# Mutational analysis of a nanobody against a BON domain-containing protein

The target was a BON domain-containing protein from the Rhizobium/Agrobacterium group: MVFKAATFHGIAPTIESENAMRSALECEVANALAVAGGLDASDVTVTAVGQEIRLAGTVATSDEVRRASAVAEAMPGVRLVRNRILVG

The starting nanobody, numbered sequentially along the chain, was: QVQLVESGGGLVQPGRSLRLSCAASGYLVGFSRTAWYRQAPGKQRELVASILSSGKTEYADSVKGRFTISRDNGKNTVYLQMNSLKPEDTAVYYCNVDDDEYWGQGTQVTVSS

Predicted starting complex, target first:
């Protein structure tokens, strides 16, 4: 939905557009992690900065950390993945 | 603190082989994309080979069929097997972990007759 440039509140439309695109990529990656086999992503957080996906949180094993990166790497629109998930 | 130590470089004759190793500490190499880059004097650094967390690999056209990247998660080490070396492969080879985030100091490979 296109909004007219509403200068009354000082909100720039380009900022909202960037946030919407970021939120969509975050959701798609988070969804993929949630349904991935071999991974309990319930304590994993996903943040998108442009086309960079940042993973944080906790999983049970090193294999699950690696699996989380592999799932995120495969998502359309993801250029790189920075994985900071802890095992614990 | 992440540290990367490259080894295995040296002076070899054309047609011979070398195996480079990149031993990492402070970060597990299977958690992100890992790559080998090289830089010859007066030239820009170029991607040689990369390996993703999934194990998927990518190679520069100039090294396809001759070089093989691999990873040993147990030793936290990434390798570059370089076969059929040519003088054009002469360069400093750098290990890169986490997609441009961490870099080693480099190891020299010189191929000359």
């Amino acid at each position: 939905m296109v909004f007219k440039a509403a200068t009354f509140h000082g909100i720039a439309p380009t900022i909202e557009s960037e946030n919407a695109m970021r939120s969509a990529l975050e959701c798609e990656v988070a969804n993929a992690l949630a349904v991935a086999g071999g991974l309990d992503a319930s304590d994993v957080t996903v943040t998108a900065v442009g086309q960079e996906i940042r993973l944080a949180g906790t999983v049970a094993t090193s294999d699950e950390v690696r699996r989380a990166s592999a799932v995120a790497e495969a998502m359309p629109g993801v250029r790189l993945v920075r994985n900071r998930i802890l095992v614990g | 603190q992440v540290q990367l130590v490259e080894s295995g470089g040296g002076l070899v004759q054309p047609g011979r082989s070398l195996r480079l190793s990149c031993a990492a500490s402070g970060y597990l190499v299977g958690f992100s994309r890992t790559a080998w880059y090289r830089q010859a004097p007066g030239k820009q650094r170029e991607l040689v080979a990369s390996i993703l967390s999934s194990g998927k690999t990518e190679y520069a056209d100039s090294v396809k069929g001759r070089f093989t990247i691999s990873r040993d998660n147990g030793k936290n080490t990434v390798y570059l097997q370089m076969n059929s070396l040519k003088p054009e492969d002469t360069a400093v080879y750098y290990c890169n972990v986490d997609d441009d985030e961490y870099w080693g100091q480099g190891t020299q490979v010189t191929v000359s007759s």

All structures and changes in binding described here came from computation, not from measurement.

## The CDR loops against the target helix and strand

The first mutant combined Tyr27→Lys, Ser53→Ile, Asp99→Tyr and Tyr102→Arg, and its predicted affinity was classed as compromised. In the parent, meaning the best design so far, Tyr27 hydrogen-bonded to the backbone of target Asn83, Ser53 to target Glu73, and Asp99 rested against target Leu80. The mutant could not be placed reliably, but added positive charge may have been unwelcome beside the target's arginine-rich strand.

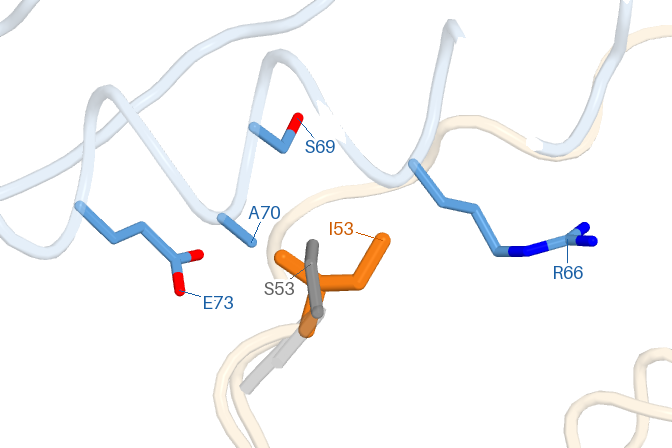
Ser53→Ile beside target Arg66, Ser69, Ala70 and Glu73, with the old side chain gray, the new one orange and target residues blue. In every panel, a dashed line is a polar contact in that particular model; only those that persist from model to model count as bonds in the text.

With Gly30→Ala, Ser32→Lys, Ser54→Gly and Tyr102→Leu in place, predicted binding fell sharply, and no dependable complex emerged. Only Ser54 had been firmly engaged, lying against target Ala70 and bonding through its backbone to Glu73. Glycine may have loosened that turn, while Lys32 may have brought positive charge toward target Arg82.

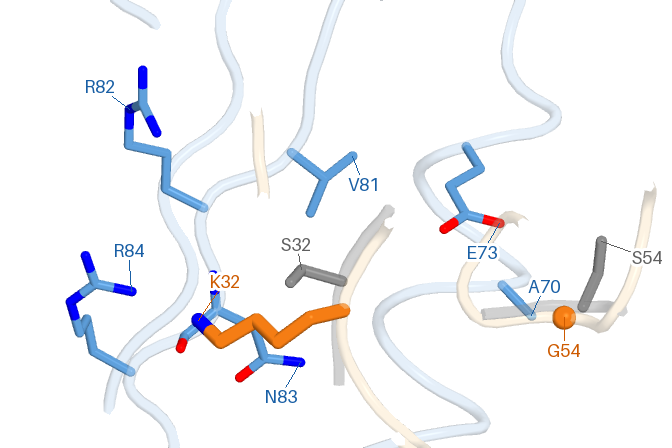
Ser54→Gly and Ser32→Lys overlaid on the parent's pose, with target Ala70, Glu73 and Val81 to Arg84.

With Glu58→Asp and Asp99→Glu, modelled binding held about steady, and the parent was retained. Position 58 made no lasting contact. Glu99 still met target Leu80 but lacked the backbone hydrogen bond to Arg82. Binder Asp100 gained a salt bridge to that arginine while Tyr27 lost its bond to target Asn83, so gains and losses may have cancelled.

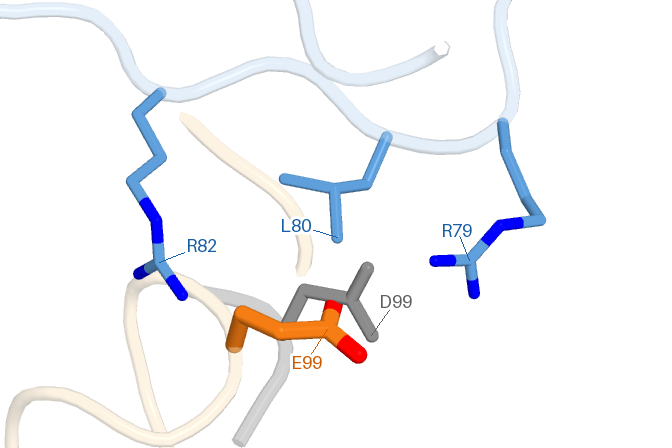
Asp99→Glu with target Arg79, Leu80 and Arg82.

Introduced into the binder, Tyr27→Thr and Leu52→Ile gave a compromised predicted affinity and an uncertain pose. Threonine was probably too short to reach target Asn83 as tyrosine had. Isoleucine branches closer to the backbone than leucine and may have fitted less well against target Glu73.

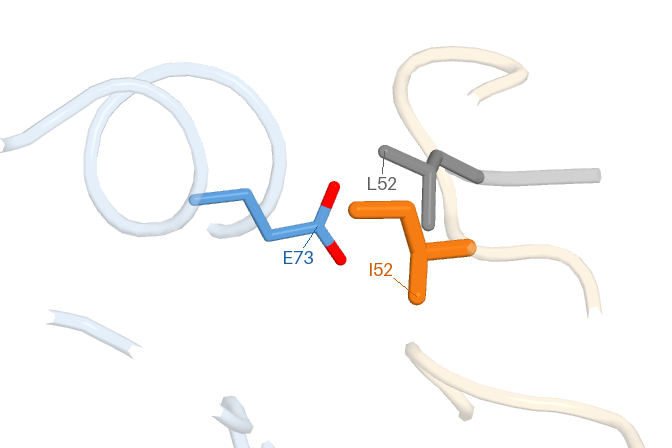
Leu52→Ile beside target Glu73.

Taken as a pair, Phe31→Ile and Asp98→Asn were predicted to leave the nanobody less tightly bound than the parent. Phe31 had covered Ser62, Val65 and Arg66 on the target helix, and Asp98 had formed a salt bridge with target Arg84. A smaller hydrophobic group and a lost charge were plausible costs, although the new contacts could not be established.

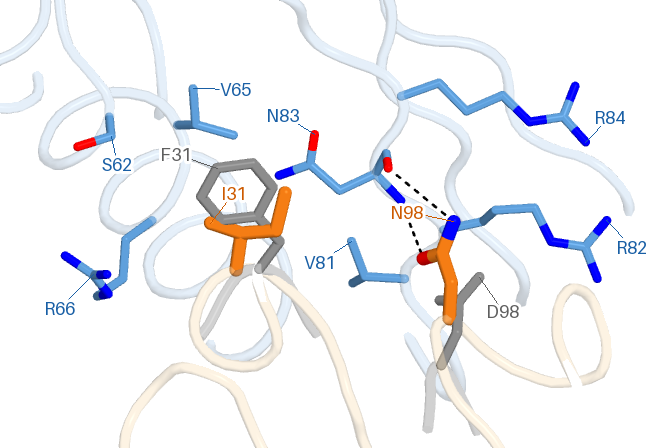
Phe31→Ile and Asp98→Asn with target Ser62, Val65, Arg66 and Val81 to Arg84.

For Ser32→Asp with Asp99→Pro, computed affinity was classed as compromised, with no trustworthy pose. Ser32 had only grazed target Val81, whereas the backbone of Asp99 had bonded to target Arg82. Proline lacks an amide hydrogen and restricts the chain, so it may have disturbed the pairing of CDR3 with the strand.

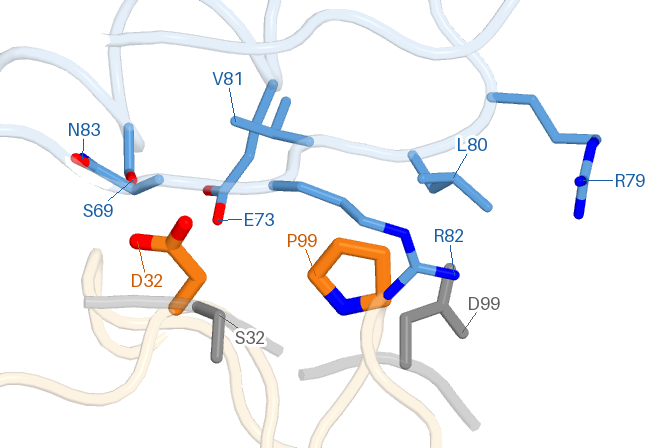
Ser32→Asp and Asp99→Pro overlaid on the parent's pose, with target Ser69, Glu73 and Arg79 to Asn83.

With Ser53→Ala and Asp99→Glu in place, predicted binding rose, and this mutant became the parent. Ala53 gave up the side-chain hydrogen bond to target Glu73 but kept the backbone bond and the contact with target Ser69. The longer Glu99 lost its backbone bond to target Arg82 but reached Arg79 in a salt bridge. Binder Arg33 also settled against target Leu80, and binder Glu101 paired with target Arg84. Better charge pairing was a plausible cause, though neither mutation was tested alone.

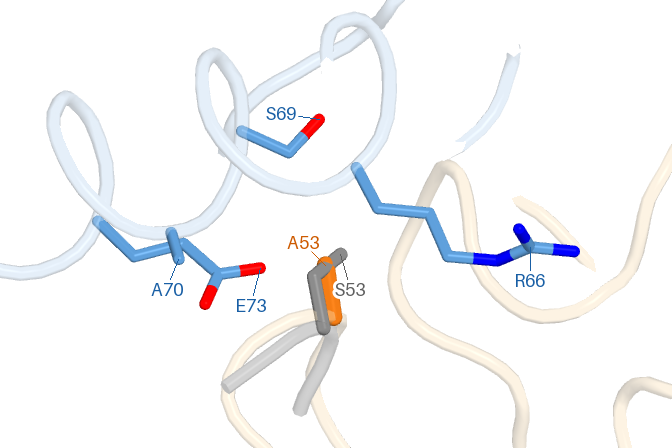
Ser53→Ala with target Arg66, Ser69, Ala70 and Glu73.

## CDR1 at the helix and the acidic residues of CDR3

With Leu28→Ile, Gly30→Phe, Phe31→Ile and Asp100→Pro, predicted binding weakened greatly, and the binder's position became uncertain. Leu28 and Gly30 had brushed target Arg66 beside the more closely packed Phe31, while Asp100 had no stable partner. A bulky ring at position 30 could have crowded the helix, and proline could have distorted CDR3.

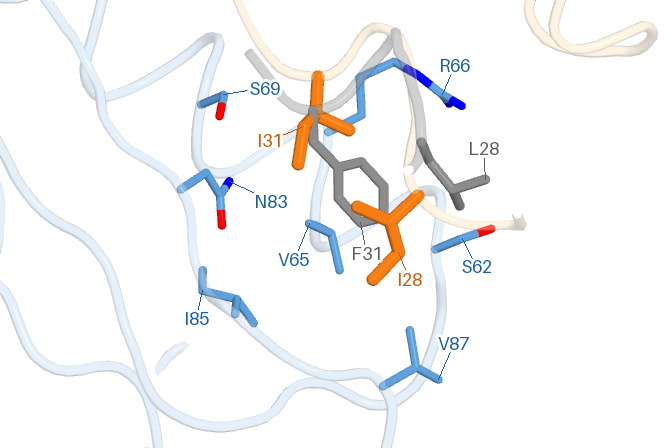
Phe31→Ile and Leu28→Ile with target residues including Ser62, Val65, Arg66 and Asn83.

Introduced together, Leu28→Ile, Gly30→Phe, Phe31→Ile and Ala53→Ser gave a severely compromised computed affinity, again without a reliable complex. Serine merely restored the original residue beside target Ser69 and Glu73. Because a large loss recurred without Pro100, the shared CDR1 mutations were the likelier cause.

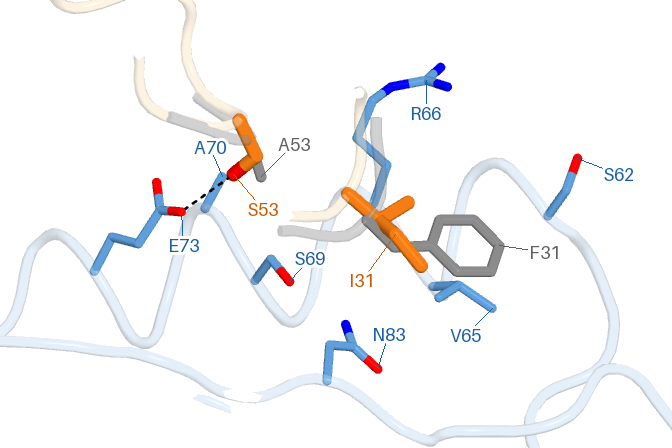
Phe31→Ile and Ala53→Ser with target residues including Val65, Arg66, Ser69 and Glu73.

Taken as a whole, the mutant carrying Leu28→Val, Ala53→Val, Asp98→His and Glu101→Tyr was expected to bind far less tightly than the parent. Asp98 had paired with target Arg84, and Glu101 with target Arg82 and Arg84. The new geometry was unresolved, but removing these carboxylates probably cost much of the attraction to the strand, and valine may have crowded target Ser69.

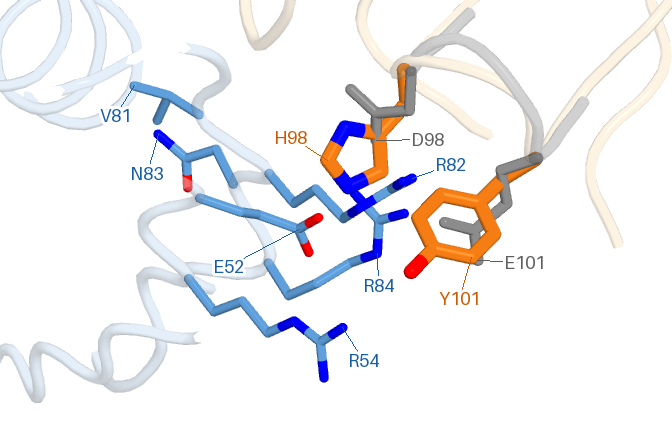
Asp98→His and Glu101→Tyr overlaid on the parent's pose, with target residues including Arg82 and Arg84.

For Gly30→Ser, Phe31→Ile, Gly55→Asp and Asp98→Asn, predicted affinity was classed as improved, and all four were carried forward. Asp55 formed a salt bridge with target Arg66, where glycine had made no steady contact, and Ser30 remained peripheral. Ile31 kept target Val65 and Arg66 and exchanged Ser62 for Asn83. Asn98 retained the backbone bond to target Arg82 but lost the bridge to Arg84, which now hydrogen-bonded to binder Tyr27. Target Arg66 also bonded to the backbone of binder Ala53, though it lay near the like-charged binder Arg71. Since Ile31 and Asn98 had been unfavorable together in the starting design, the gain may have depended on Asp55, Ser30 or the altered parent.

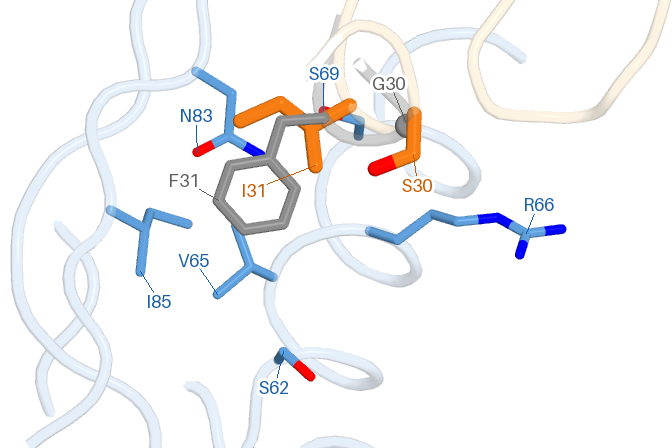
Phe31→Ile and Gly30→Ser with target residues including Val65, Arg66, Ser69 and Asn83.

## CDR2 and the rim of the interface

With Leu52→Tyr and Ser54→Pro in place, modelled binding fell steeply, and no convincing pose was found. Leu52 had lain against target Glu73, which Ser54 held through both backbone and hydroxyl. Proline can donate neither hydrogen bond, and tyrosine may have been too large for the site.

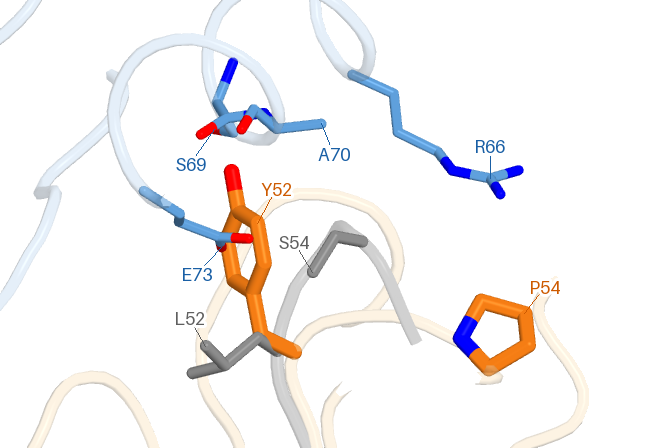
Leu52→Tyr and Ser54→Pro overlaid on the parent's pose, with target Arg66, Ser69, Ala70 and Glu73.

With Ser30→Gly and Tyr102→Thr, predicted binding weakened markedly. Position 30 skimmed target Arg66 before and after, and position 102 lost only a faint contact with target Arg84, so direct contacts explained little. However, binder Tyr27 lost its bonds to target Asn83 and Arg84, and binder Arg33 left target Leu80, suggesting an indirect effect on how the loops sat.

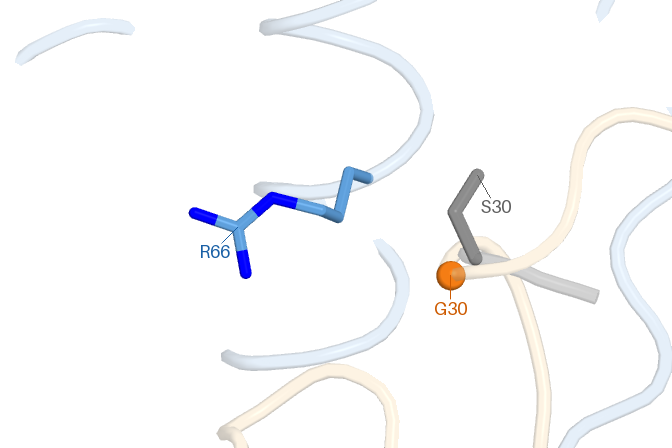
Ser30→Gly beside target Arg66.

Introduced into the parent, Ala53→Lys and Glu101→Arg gave a greatly compromised predicted affinity, and the complex could not be modelled with confidence. Ala53 had sat close against target Ser69, probably leaving little room for lysine. Arg101 replaced the acidic partner of target Arg82 and Arg84 with a charge likely to repel them.

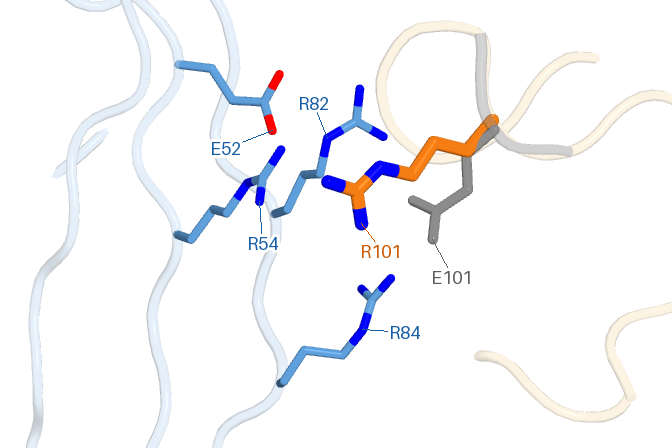
Glu101→Arg overlaid on the parent's pose, with target Glu52, Arg54, Arg82 and Arg84.

Taken together, Ser30→Gly and Ala53→Ser were expected to make binding less tight than in the parent. Ser53 added hydrogen bonds to target Ala70 and Glu73 but lost alanine's packing against Ser69 and its backbone bond to Arg66. As in the previous mutant that restored Gly30, binder Tyr27 released target Arg84, so either mutation could have been responsible.

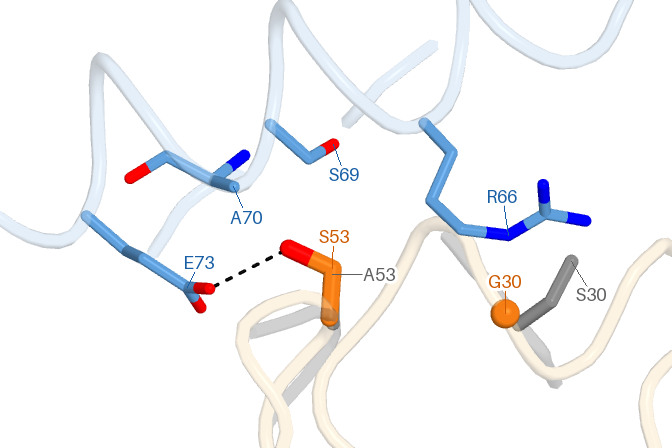
Ala53→Ser and Ser30→Gly with target Arg66, Ser69, Ala70 and Glu73.

For Lys56→Arg with Glu58→Asp, computed affinity was classed as essentially unaltered, and neither was kept. Both mutations preserved charge at positions without a stable target partner. Arg56 only just reached target Glu73, and Asp58 remained unengaged.

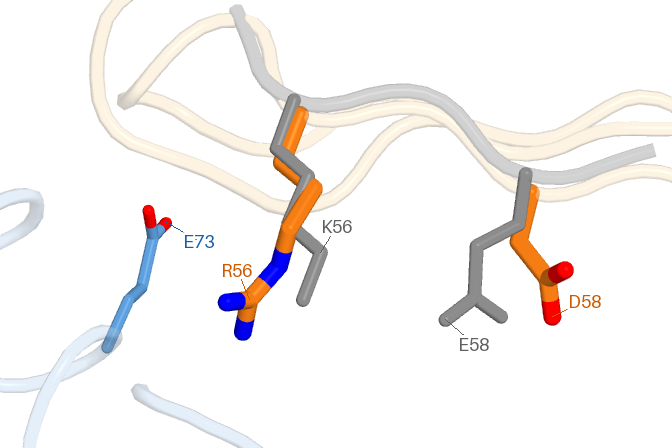
Lys56→Arg and Glu58→Asp with target Glu73.

With Ser30→Arg and Lys56→Arg in place, predicted binding fell. Arg30 gained a salt bridge to target Asp63 but also pressed against the positively charged Arg66, which serine had scarcely met. Because Arg56 had appeared harmless in the preceding mutant, repulsion at position 30 probably outweighed the new bridge.

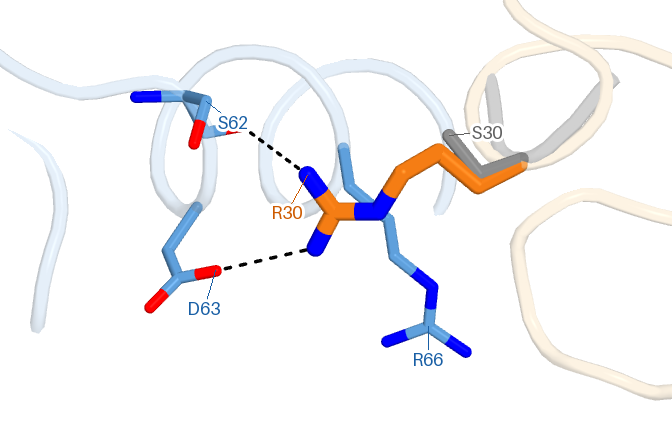
Ser30→Arg with target Ser62, Asp63 and Arg66.

With Ser54→Thr and Asp55→Ser, modelled binding weakened. Thr54 preserved serine's contacts with target Ala70 and Glu73. Ser55, however, lost the salt bridge to target Arg66, and the backbone of binder Ala53 also let go of that arginine. This pointed to the missing carboxylate, although a cost from threonine could not be excluded.

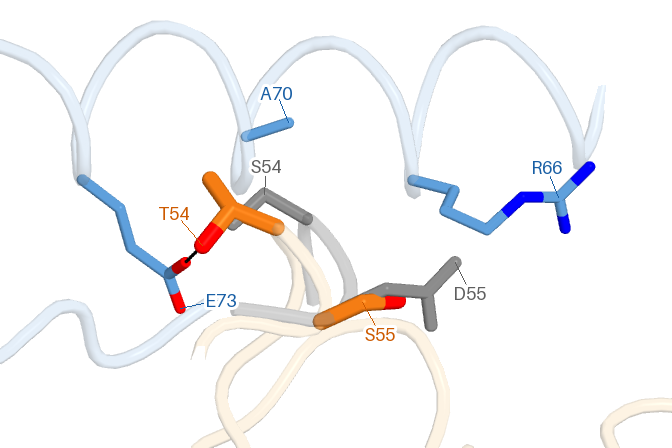
Ser54→Thr and Asp55→Ser with target Arg66, Ala70 and Glu73.

Introduced into the binder, Val29→Leu and Glu58→Asp gave an improved predicted affinity, and both were adopted. Neither position made steady contact before or after, and binder Tyr27 lost its bonds to target Asn83 and Arg84, so the contacts did not explain the gain. Asp58 had twice appeared in neutral mutants, making Leu29 the likelier contributor, perhaps through the shape of CDR1.

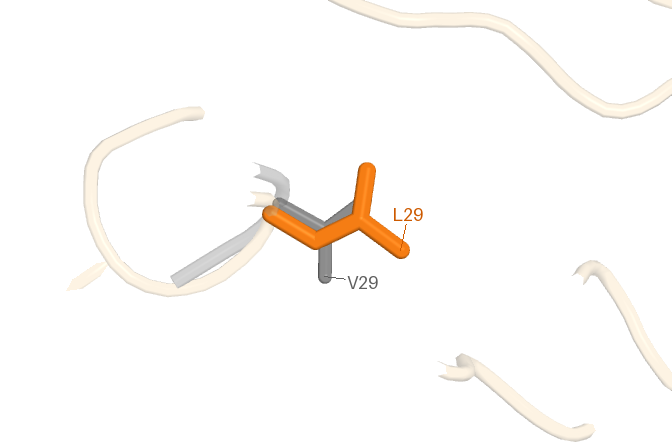
Val29→Leu, with no target residue close enough to be drawn.

## The interface as a whole

This last mutant was the best design. It carried Val29→Leu, Gly30→Ser, Phe31→Ile, Ser53→Ala, Gly55→Asp, Glu58→Asp, Asp98→Asn and Asp99→Glu, and was predicted to bind far better than the starting nanobody, with moderate confidence in the modelled interface.

Its sequence was: QVQLVESGGGLVQPGRSLRLSCAASGYLLSISRTAWYRQAPGKQRELVASILASDKTDYADSVKGRFTISRDNGKNTVYLQMNSLKPEDTAVYYCNVNEDEYWGQGTQVTVSS

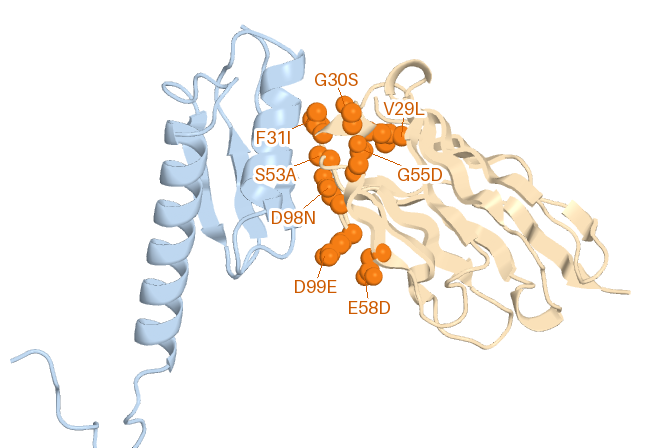
The final complex, with the target pale blue, the binder pale orange and side chains that differ from the start as orange spheres.

The predictions favored a binder that met the target's arginines with acidic side chains: Asp55 for target Arg66, Glu99 for Arg79, Asp100 for Arg82, and Glu101 for Arg82 and Arg84. Neutral asparagine could serve at binder position 98, where the backbone bonded to target Arg82. Along the helix, they favored hydrophobic Ile31 against target Val65 and Arg66, and a compact CDR2 turn in which Leu52, a small Ala53 and the hydroxyl-bearing Ser54 gathered around target Glu73. Binder Arg33, Asn98 and Glu99 covered target Leu80. Leu29, Ser30 and Tyr102 appeared worth retaining despite little direct contact.

The predictions disfavored mutants that added positive charge near the target's arginines, removed the acids at binder positions 55 or 101, placed bulky residues at 30 or 53, or put proline into the contacting loops. Because every mutant combined several mutations, these preferences were better supported as a pattern than as rules for single residues.